# Designing a minibinder for a Marinobacter TonB domain

The target was a TonB C-terminal domain-containing protein from Marinobacter lutaoensis, possibly just one domain of it. The site covered parts of two helices, a short strand and the adjoining loops.

Target sequence: MSYHDQLALRIAEVMARQPLPGVRQLKEVRRIRLELYLMANGTLTRARVMTSSGIESMDSAAYRAALAASPYPEPPGGKKGKGGEERFEVDVEVTPRSATGVRG

Starting binder, 91 residues: MSERSKAFRRLRERIAELQNSESFLKLKKSKNKEERRKFKEEIIEDLEKLKKVAKDEDKEHIRDKIKLIKVTDDLQFIVDILAAIIIFLED

Co-folded model of the target and the binder:
Amino acid sequence: MSYHDQLALRIAEVMARQPLPGVRQLKEVRRIRLELYLMANGTLTRARVMTSSGIESMDSAAYRAALAASPYPEPPGGKKGKGGEERFEVDVEVTPRSATGVRG
Amino acid sequence: MSERSKAFRRLRERIAELQNSESFLKLKKSKNKEERRKFKEEIIEDLEKLKKVAKDEDKEHIRDKIKLIKVTDDLQFIVDILAAIIIFLED
């Protein structure tokens, strides 16, 4: 699993633990692209929504999940010592099936 | 009401006072280092109080967020961290 995939999985796991209002009314997959800045130890220091899903509540949910998911696994290739941040772009997907979780 | 529930309520009230307040909007754009430092210290104090009454499994998470707040200069990011703490740790 690539490091990029590990970031996306971490956020998705955290997102699954929170209610997603309006997700059951989704007609299509929604995607949020996040910009994340990580220290060598995996600590998130900055984040923002780069590309909106078109639904602000979904964007907010993904953003807050990214904040809660810190610390992340350590980025590969990091060196010992105090370094700057490394920038990552991560796609978070919200689908009607995965978001309902309930099978009535 | 438990001390834990009171601590989360105080944090929620702090966030509500900050969001969209004229004084916070000015602070985010301010170059006054002392005002920004004082804001961060107040937030850190609130989180230290929350940590004392938090579930044992959440204390490390709160500690890590405090460390992050100490090194960031982005005040909106700090408020967003507080909101995430409430959403994911309160229950």

All structures and outcomes here were computed from models of the interface, not measured. A script chose the changes, and each variant was built on and compared with the best design so far, which I call the template.

## The faces of helices 4 and 5

With the binder changes His61 to Lys and Thr72 to Asn, predicted affinity rose, and this variant became the template. His61, in helix 4, had rested against target Ala68, whereas the lysine found no lasting partner. Loop position 72 only grazed target Thr45 either way. Elsewhere, binder Ile87 picked up target Gln18 and binder Leu68 let go of target Thr43. These contacts left the gain unexplained, and neither change could claim it alone.

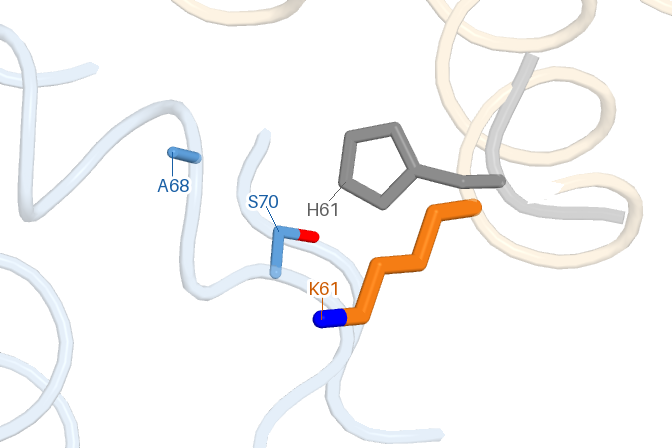
Binder His61 to Lys beside target Ala68 and Ser70, with the old side chain gray, the new one orange and target residues blue. Each close-up shows one of several predicted models, with close polar atoms joined by dashes; some don't hold up in repeat predictions, and the text doesn't count them.

For binder Lys65 to Leu with Ala84 to Gly, the computed consequence was a large loss, and the template stayed. Lys65 had hydrogen-bonded to the backbone of target Leu67 and Ser70, while Ala84, in helix 5, had touched target Ala68. The variant could not be placed reliably. Leucine has no side-chain donor, and glycine removes a methyl and tends to loosen helices, so either could have been responsible.

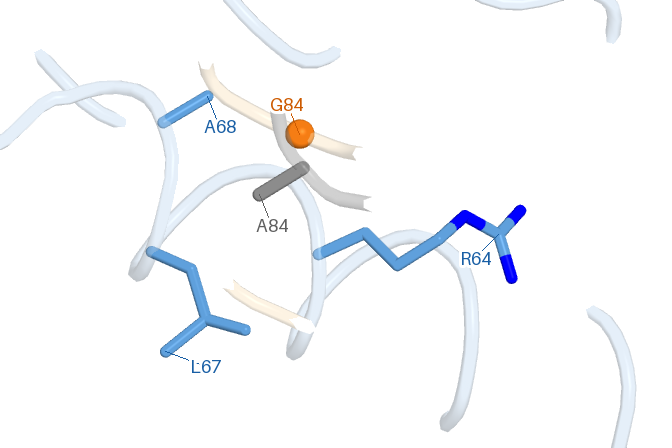
Binder Ala84 to Gly, with target Arg64, Leu67 and Ala68.

When binder Phe77 to Tyr and Phe88 to Trp were examined together, predicted binding fell far below the template's. Both sat in helix 5, Phe77 against target Thr45, Arg46 and Leu67, and Phe88 against target Ala68. No trustworthy complex emerged. Both replacements stayed aromatic but added bulk and a polar group, which snug nonpolar contacts may not have tolerated.

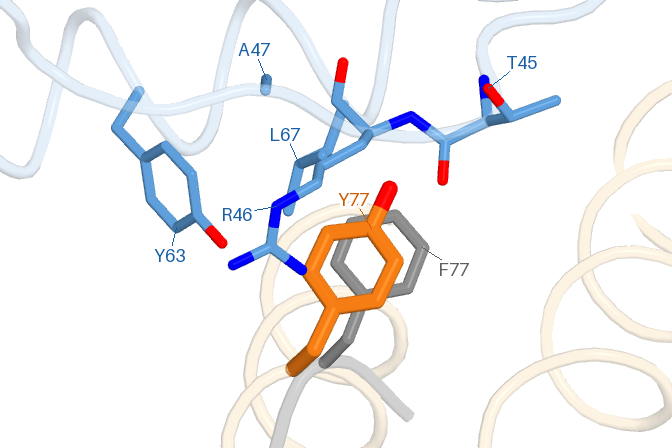
Binder Phe77 to Tyr, with target Thr45, Arg46, Ala47, Tyr63 and Leu67.

## The rim near target Pro71 and the binder's C-terminal end

Binder Lys40 to Arg plus Asp64 to Ser made modelled binding weaker, so neither was kept. Lys40, in helix 3, had no regular target contact, and Asp64, in helix 4, only brushed target Pro71. The variant's docking was uncertain, and such sparse contacts did not say why.

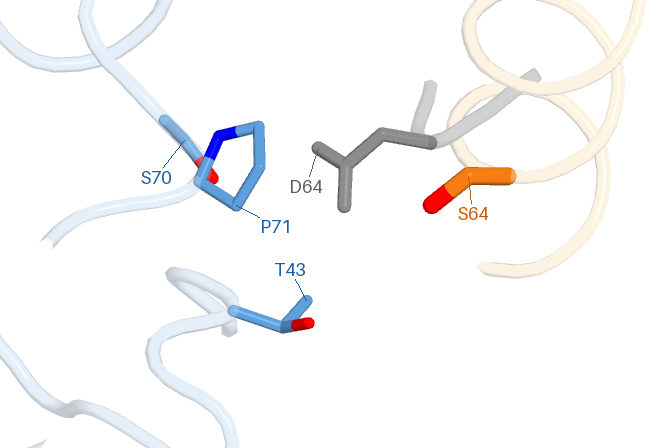
Binder Asp64 to Ser, with target Thr43, Ser70 and Pro71.

With the binder carrying Asp64 to Ile and Phe88 to Ser, expected affinity dropped, and the pair was discarded. Again there was no dependable binding geometry. Isoleucine removed a charge beside target Pro71, and serine took away the ring that had covered target Ala68. Lost nonpolar coverage was a plausible cause, though the effects could not be separated.

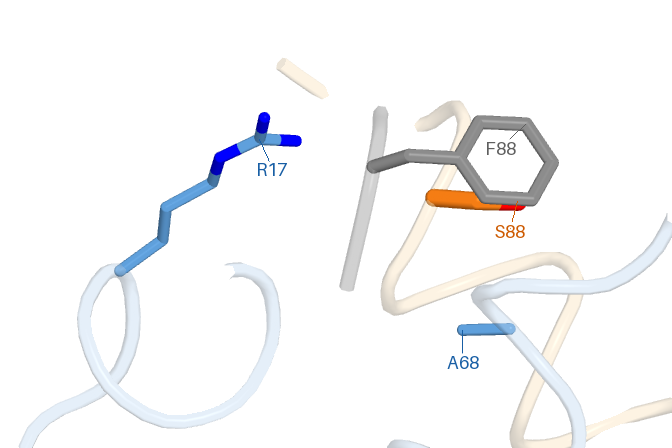
Binder Phe88 to Ser, with target Arg17 and Ala68.

For binder Phe88 to Trp alone, the prediction was a loss, leaving the template in place. The phenyl ring had fitted against target Ala68, but the larger indole gave no convincing arrangement, perhaps for lack of room. The decline was smaller than with Tyr77 also present, suggesting that the tyrosine had carried its own cost.

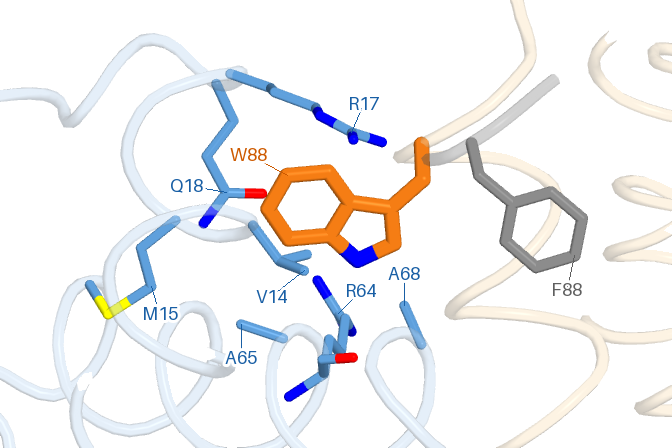
Binder Phe88 to Trp, with target Val14, Met15, Arg17, Gln18, Arg64, Ala65 and Ala68.

Testing binder Glu60 to Lys with Asp91 to Gln gave a predicted gain over the template, and both were carried forward. Position 60, in helix 4, had no consistent contact before or after. At the C-terminus, Gln91 lay against target Arg17, where the aspartate had found no partner, while binder Lys65 lost its hydrogen bond to target Ser70. Glutamine's longer reach may have helped, but so might the pair's shift toward positive charge.

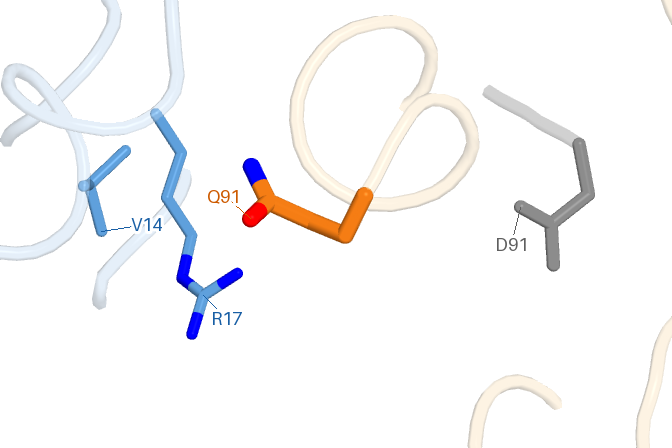
Binder Asp91 to Gln, with target Val14 and Arg17 and the old binder laid onto the new pose.

## Helix 5 and neighbouring helix 4

Binder Phe77 to Gln with Ala84 to Met made computed binding much weaker and was dropped. Phe77 had leaned on target Arg46 and Leu67, and Ala84 on target Leu67 and Ala68. The model could not settle on a bound position. Glutamine gave up the flat hydrophobic face, and methionine may have been too long for a spot so close to the target helix.

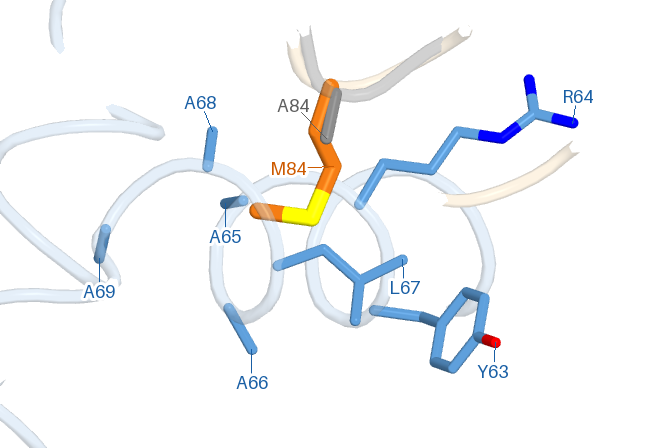
Binder Ala84 to Met laid onto the earlier design's pose, with target Tyr63, Arg64, Ala65, Ala66, Leu67, Ala68 and Ala69.

When the binder carried only Asp64 to Ser, predicted affinity fell, and the aspartate stayed. Asp64 had no persistent contact in this template. The serine skimmed target Thr43, and binder Lys65 regained its bond to the backbone of target Ser70. The contacts therefore did not account for the loss.

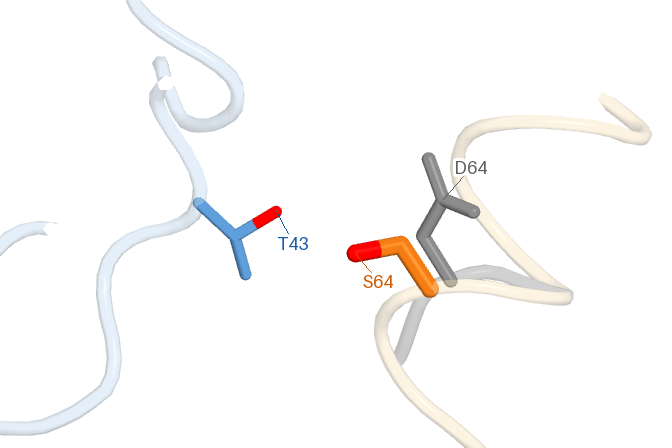
Binder Asp64 to Ser, with target Thr43.

For binder Phe77 to Arg with Ile87 to Gln, the modelled result was a steep loss, and neither was retained. Ile87, in helix 5, had nestled against target Gln18, Arg64 and Ala68. The variant had no credible docked structure. Both changes traded hydrophobic packing for polar groups, and Arg77 would have brought a positive charge near target Arg46.

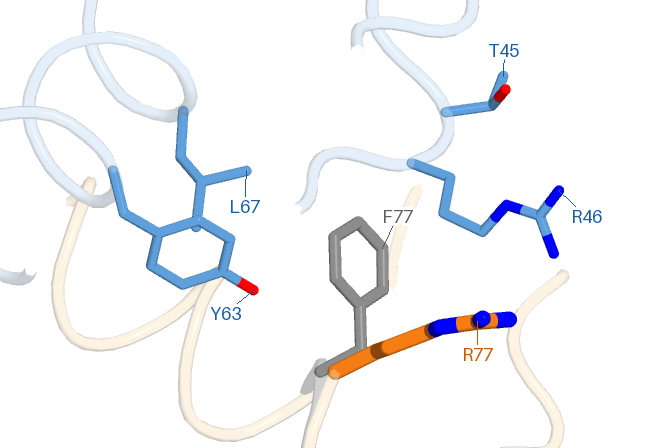
Binder Phe77 to Arg laid onto the earlier design's pose, with target Thr45, Arg46, Tyr63 and Leu67.

Examined by itself, binder Phe77 to Ile left predicted binding far short of the template's. The packing against target Arg46 and Leu67 gave way to an uncertain complex. Since isoleucine is also hydrophobic, the position seemed to need phenylalanine's flat shape and reach. Together with the tyrosine, glutamine and arginine variants, this pointed to a fairly exact fit.

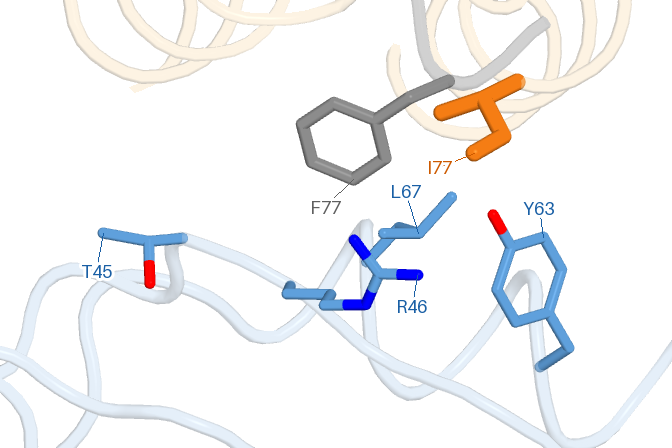
Binder Phe77 to Ile, with target Thr45, Arg46, Tyr63 and Leu67.

Binder Ile85 to Leu weakened computed binding and was not adopted. Neither side chain at this helix 5 position held a target contact. Binder Lys65 and Asn72 gained hydrogen bonds to the backbone of target Ser70 and Thr45, respectively. However, binder Ala83 and Ile87 came off target Arg64, and Ile87 also left target Ala68. Altered packing inside the binder may have shifted the helix.

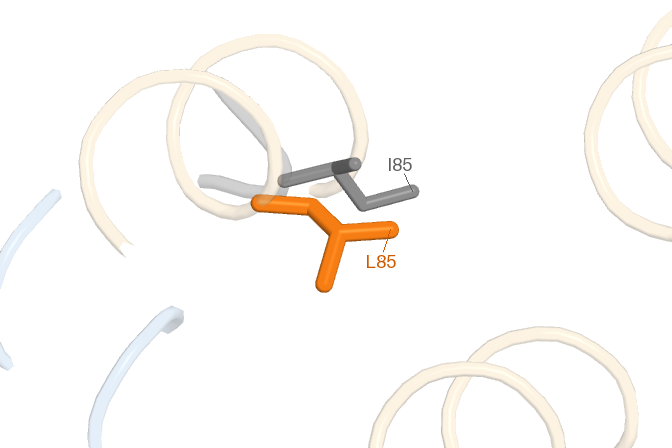
Binder Ile85 to Leu, with no target residue close enough to draw.

With Ile81 to Ala in the binder, predicted affinity rose sharply, making this the new template. Both side chains, in helix 5, only lightly touched target Leu67. The differences lay elsewhere: binder Lys60 now met target Pro71, and binder Lys61 hydrogen-bonded to the backbone of target Ala68 and Ala69. Binder Ala83 and Ile87 lost packing on target Arg64, and Ile87 on target Gln18. Removing bulk probably let the binder reseat, bringing helix 4 to the end of the target helix, where free carbonyls suit a lysine.

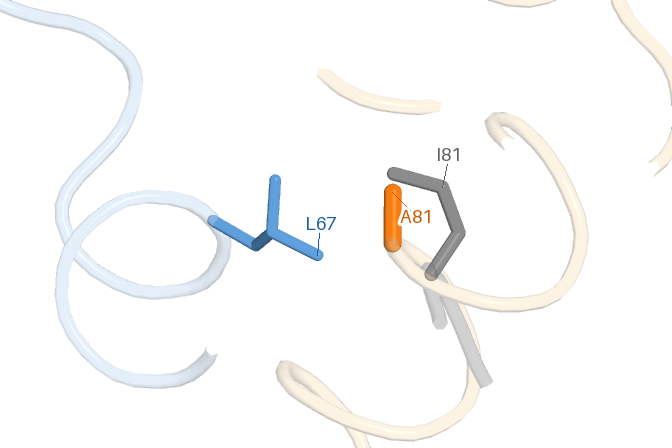
Binder Ile81 to Ala, with target Leu67.

## Helix 4 and the outlying helices

For binder Leu68 to Val with Ile69 to Ala, the computed consequence was a gain, and both entered the template. In helix 4, Leu68 had pressed on target Thr45, while the valine just grazed target Thr43 and Leu44. Position 69 had no stable target contact either way, and binder Phe77 lost target Ala47. Smaller side chains may have eased the fit against the strand, but no new firm contact explained the gain.

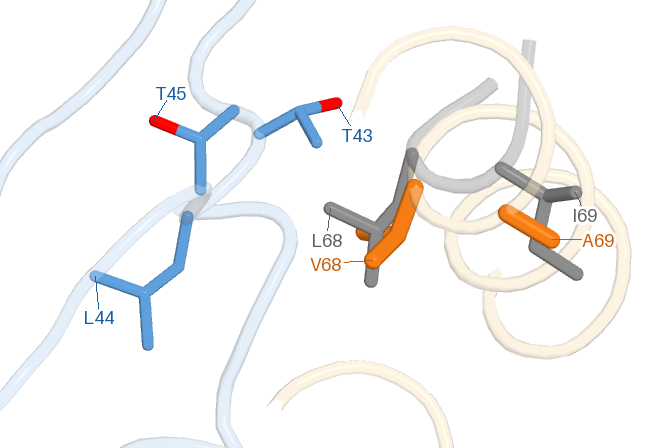
Binder Leu68 to Val and Ile69 to Ala, with target Thr43, Leu44 and Thr45.

Checking binder Glu45 to Lys with Lys51 to Leu showed roughly equal predicted binding, so the template was kept. Both positions lay in helix 3 and engaged the target neither before nor after, which probably explained why even a charge reversal mattered so little.

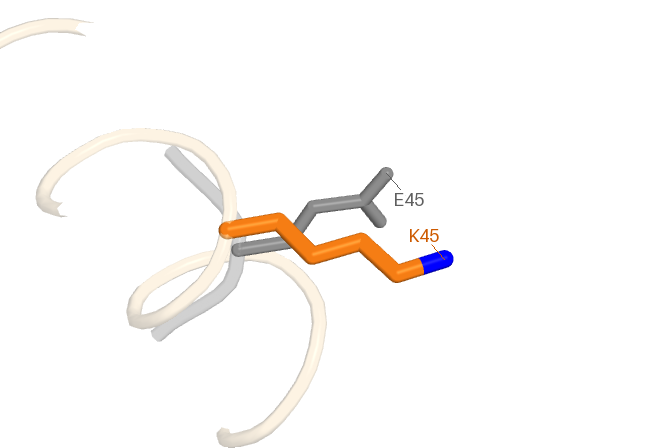
Binder Glu45 to Lys, with no target residue close enough to draw.

Binder Ile87 to Val made essentially no difference to modelled binding and was not taken up. By now Ile87 only brushed target Gln18, and the shorter valine lost even that. The position had apparently become peripheral.

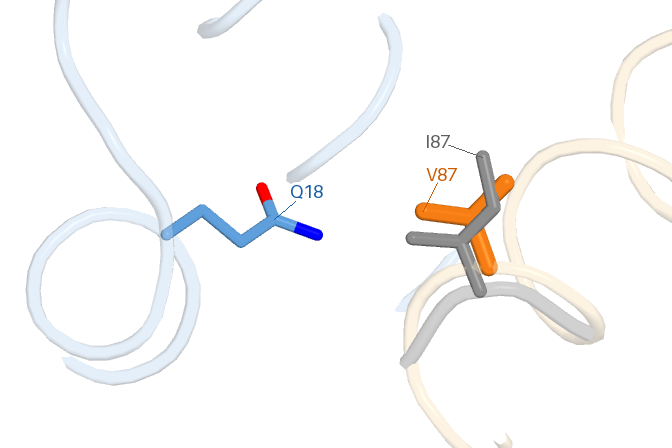
Binder Ile87 to Val, with target Gln18.

With the binder carrying Lys26 to Arg and Asp64 to Ser, expected affinity fell heavily, and the template stood. Position 26, in helix 2, had no target partner in either form. Asp64, though, now hydrogen-bonded to target Thr43 and Ser70 and packed against both and target Pro71. Serine made only glancing contact with them. Binder Lys61 also lost its bond to target Ala68, although binder Lys65 regained target Ser70. Serine was probably too short to replace the bridging carboxylate, which would explain a greater loss than before, but a contribution from Arg26 could not be excluded.

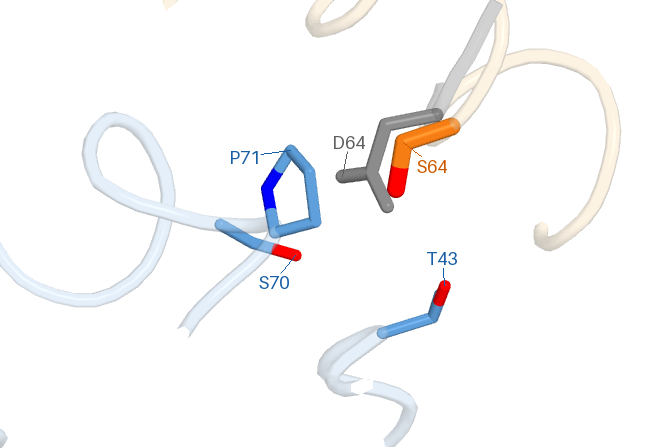
Binder Asp64 to Ser, with target Thr43, Ser70 and Pro71.

## The interface as a whole

The best design combined Glu60 to Lys, His61 to Lys, Leu68 to Val, Ile69 to Ala, Thr72 to Asn, Ile81 to Ala and Asp91 to Gln. Its predicted binding was far better than the start's, and its interface was modelled with confidence.

Final binder: MSERSKAFRRLRERIAELQNSESFLKLKKSKNKEERRKFKEEIIEDLEKLKKVAKDEDKKKIRDKIKVAKVNDDLQFIVDALAAIIIFLEQ

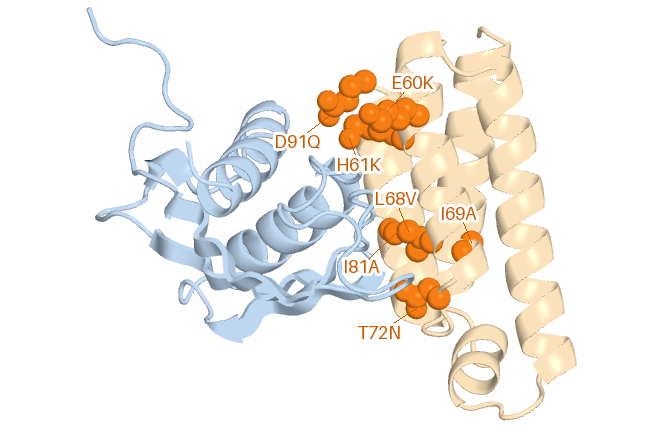
The whole final complex, with the target pale blue, the binder pale orange and side chains that differ from the start as orange spheres.

The predictions favored a binder with two phenylalanines on helix 5: Phe77 against target Leu44, Thr45, Arg46 and Leu67, and Phe88 against target Val14, Arg17 and Ala68. Between them they favored small side chains, with Ala81 on target Leu67 and Ala84 on target Arg64, although position 84 was never changed alone. Binder Asp80, which was never varied, hydrogen-bonded to target Tyr63.

Along helix 4, the models favored polar partners for the end of the target helix and the nearby loops. Binder Asp64 bridged target Thr43 and Ser70, Lys61 bonded to the backbone of target Ala68, Ala69 and Ser70, and Lys65 to that of target Leu67. Binder Lys60 and Lys67 covered target Pro71 and Met39, respectively, and Asn72 bonded to the backbone of target Thr45. Smaller residues at binder positions 68 and 69 were favored as a pair.

The predictions argued against replacing either phenylalanine, shortening Asp64, restoring isoleucine at binder position 81, or putting leucine at 85. Those last two showed that side chains with little or no target contact could still affect the modelled fit.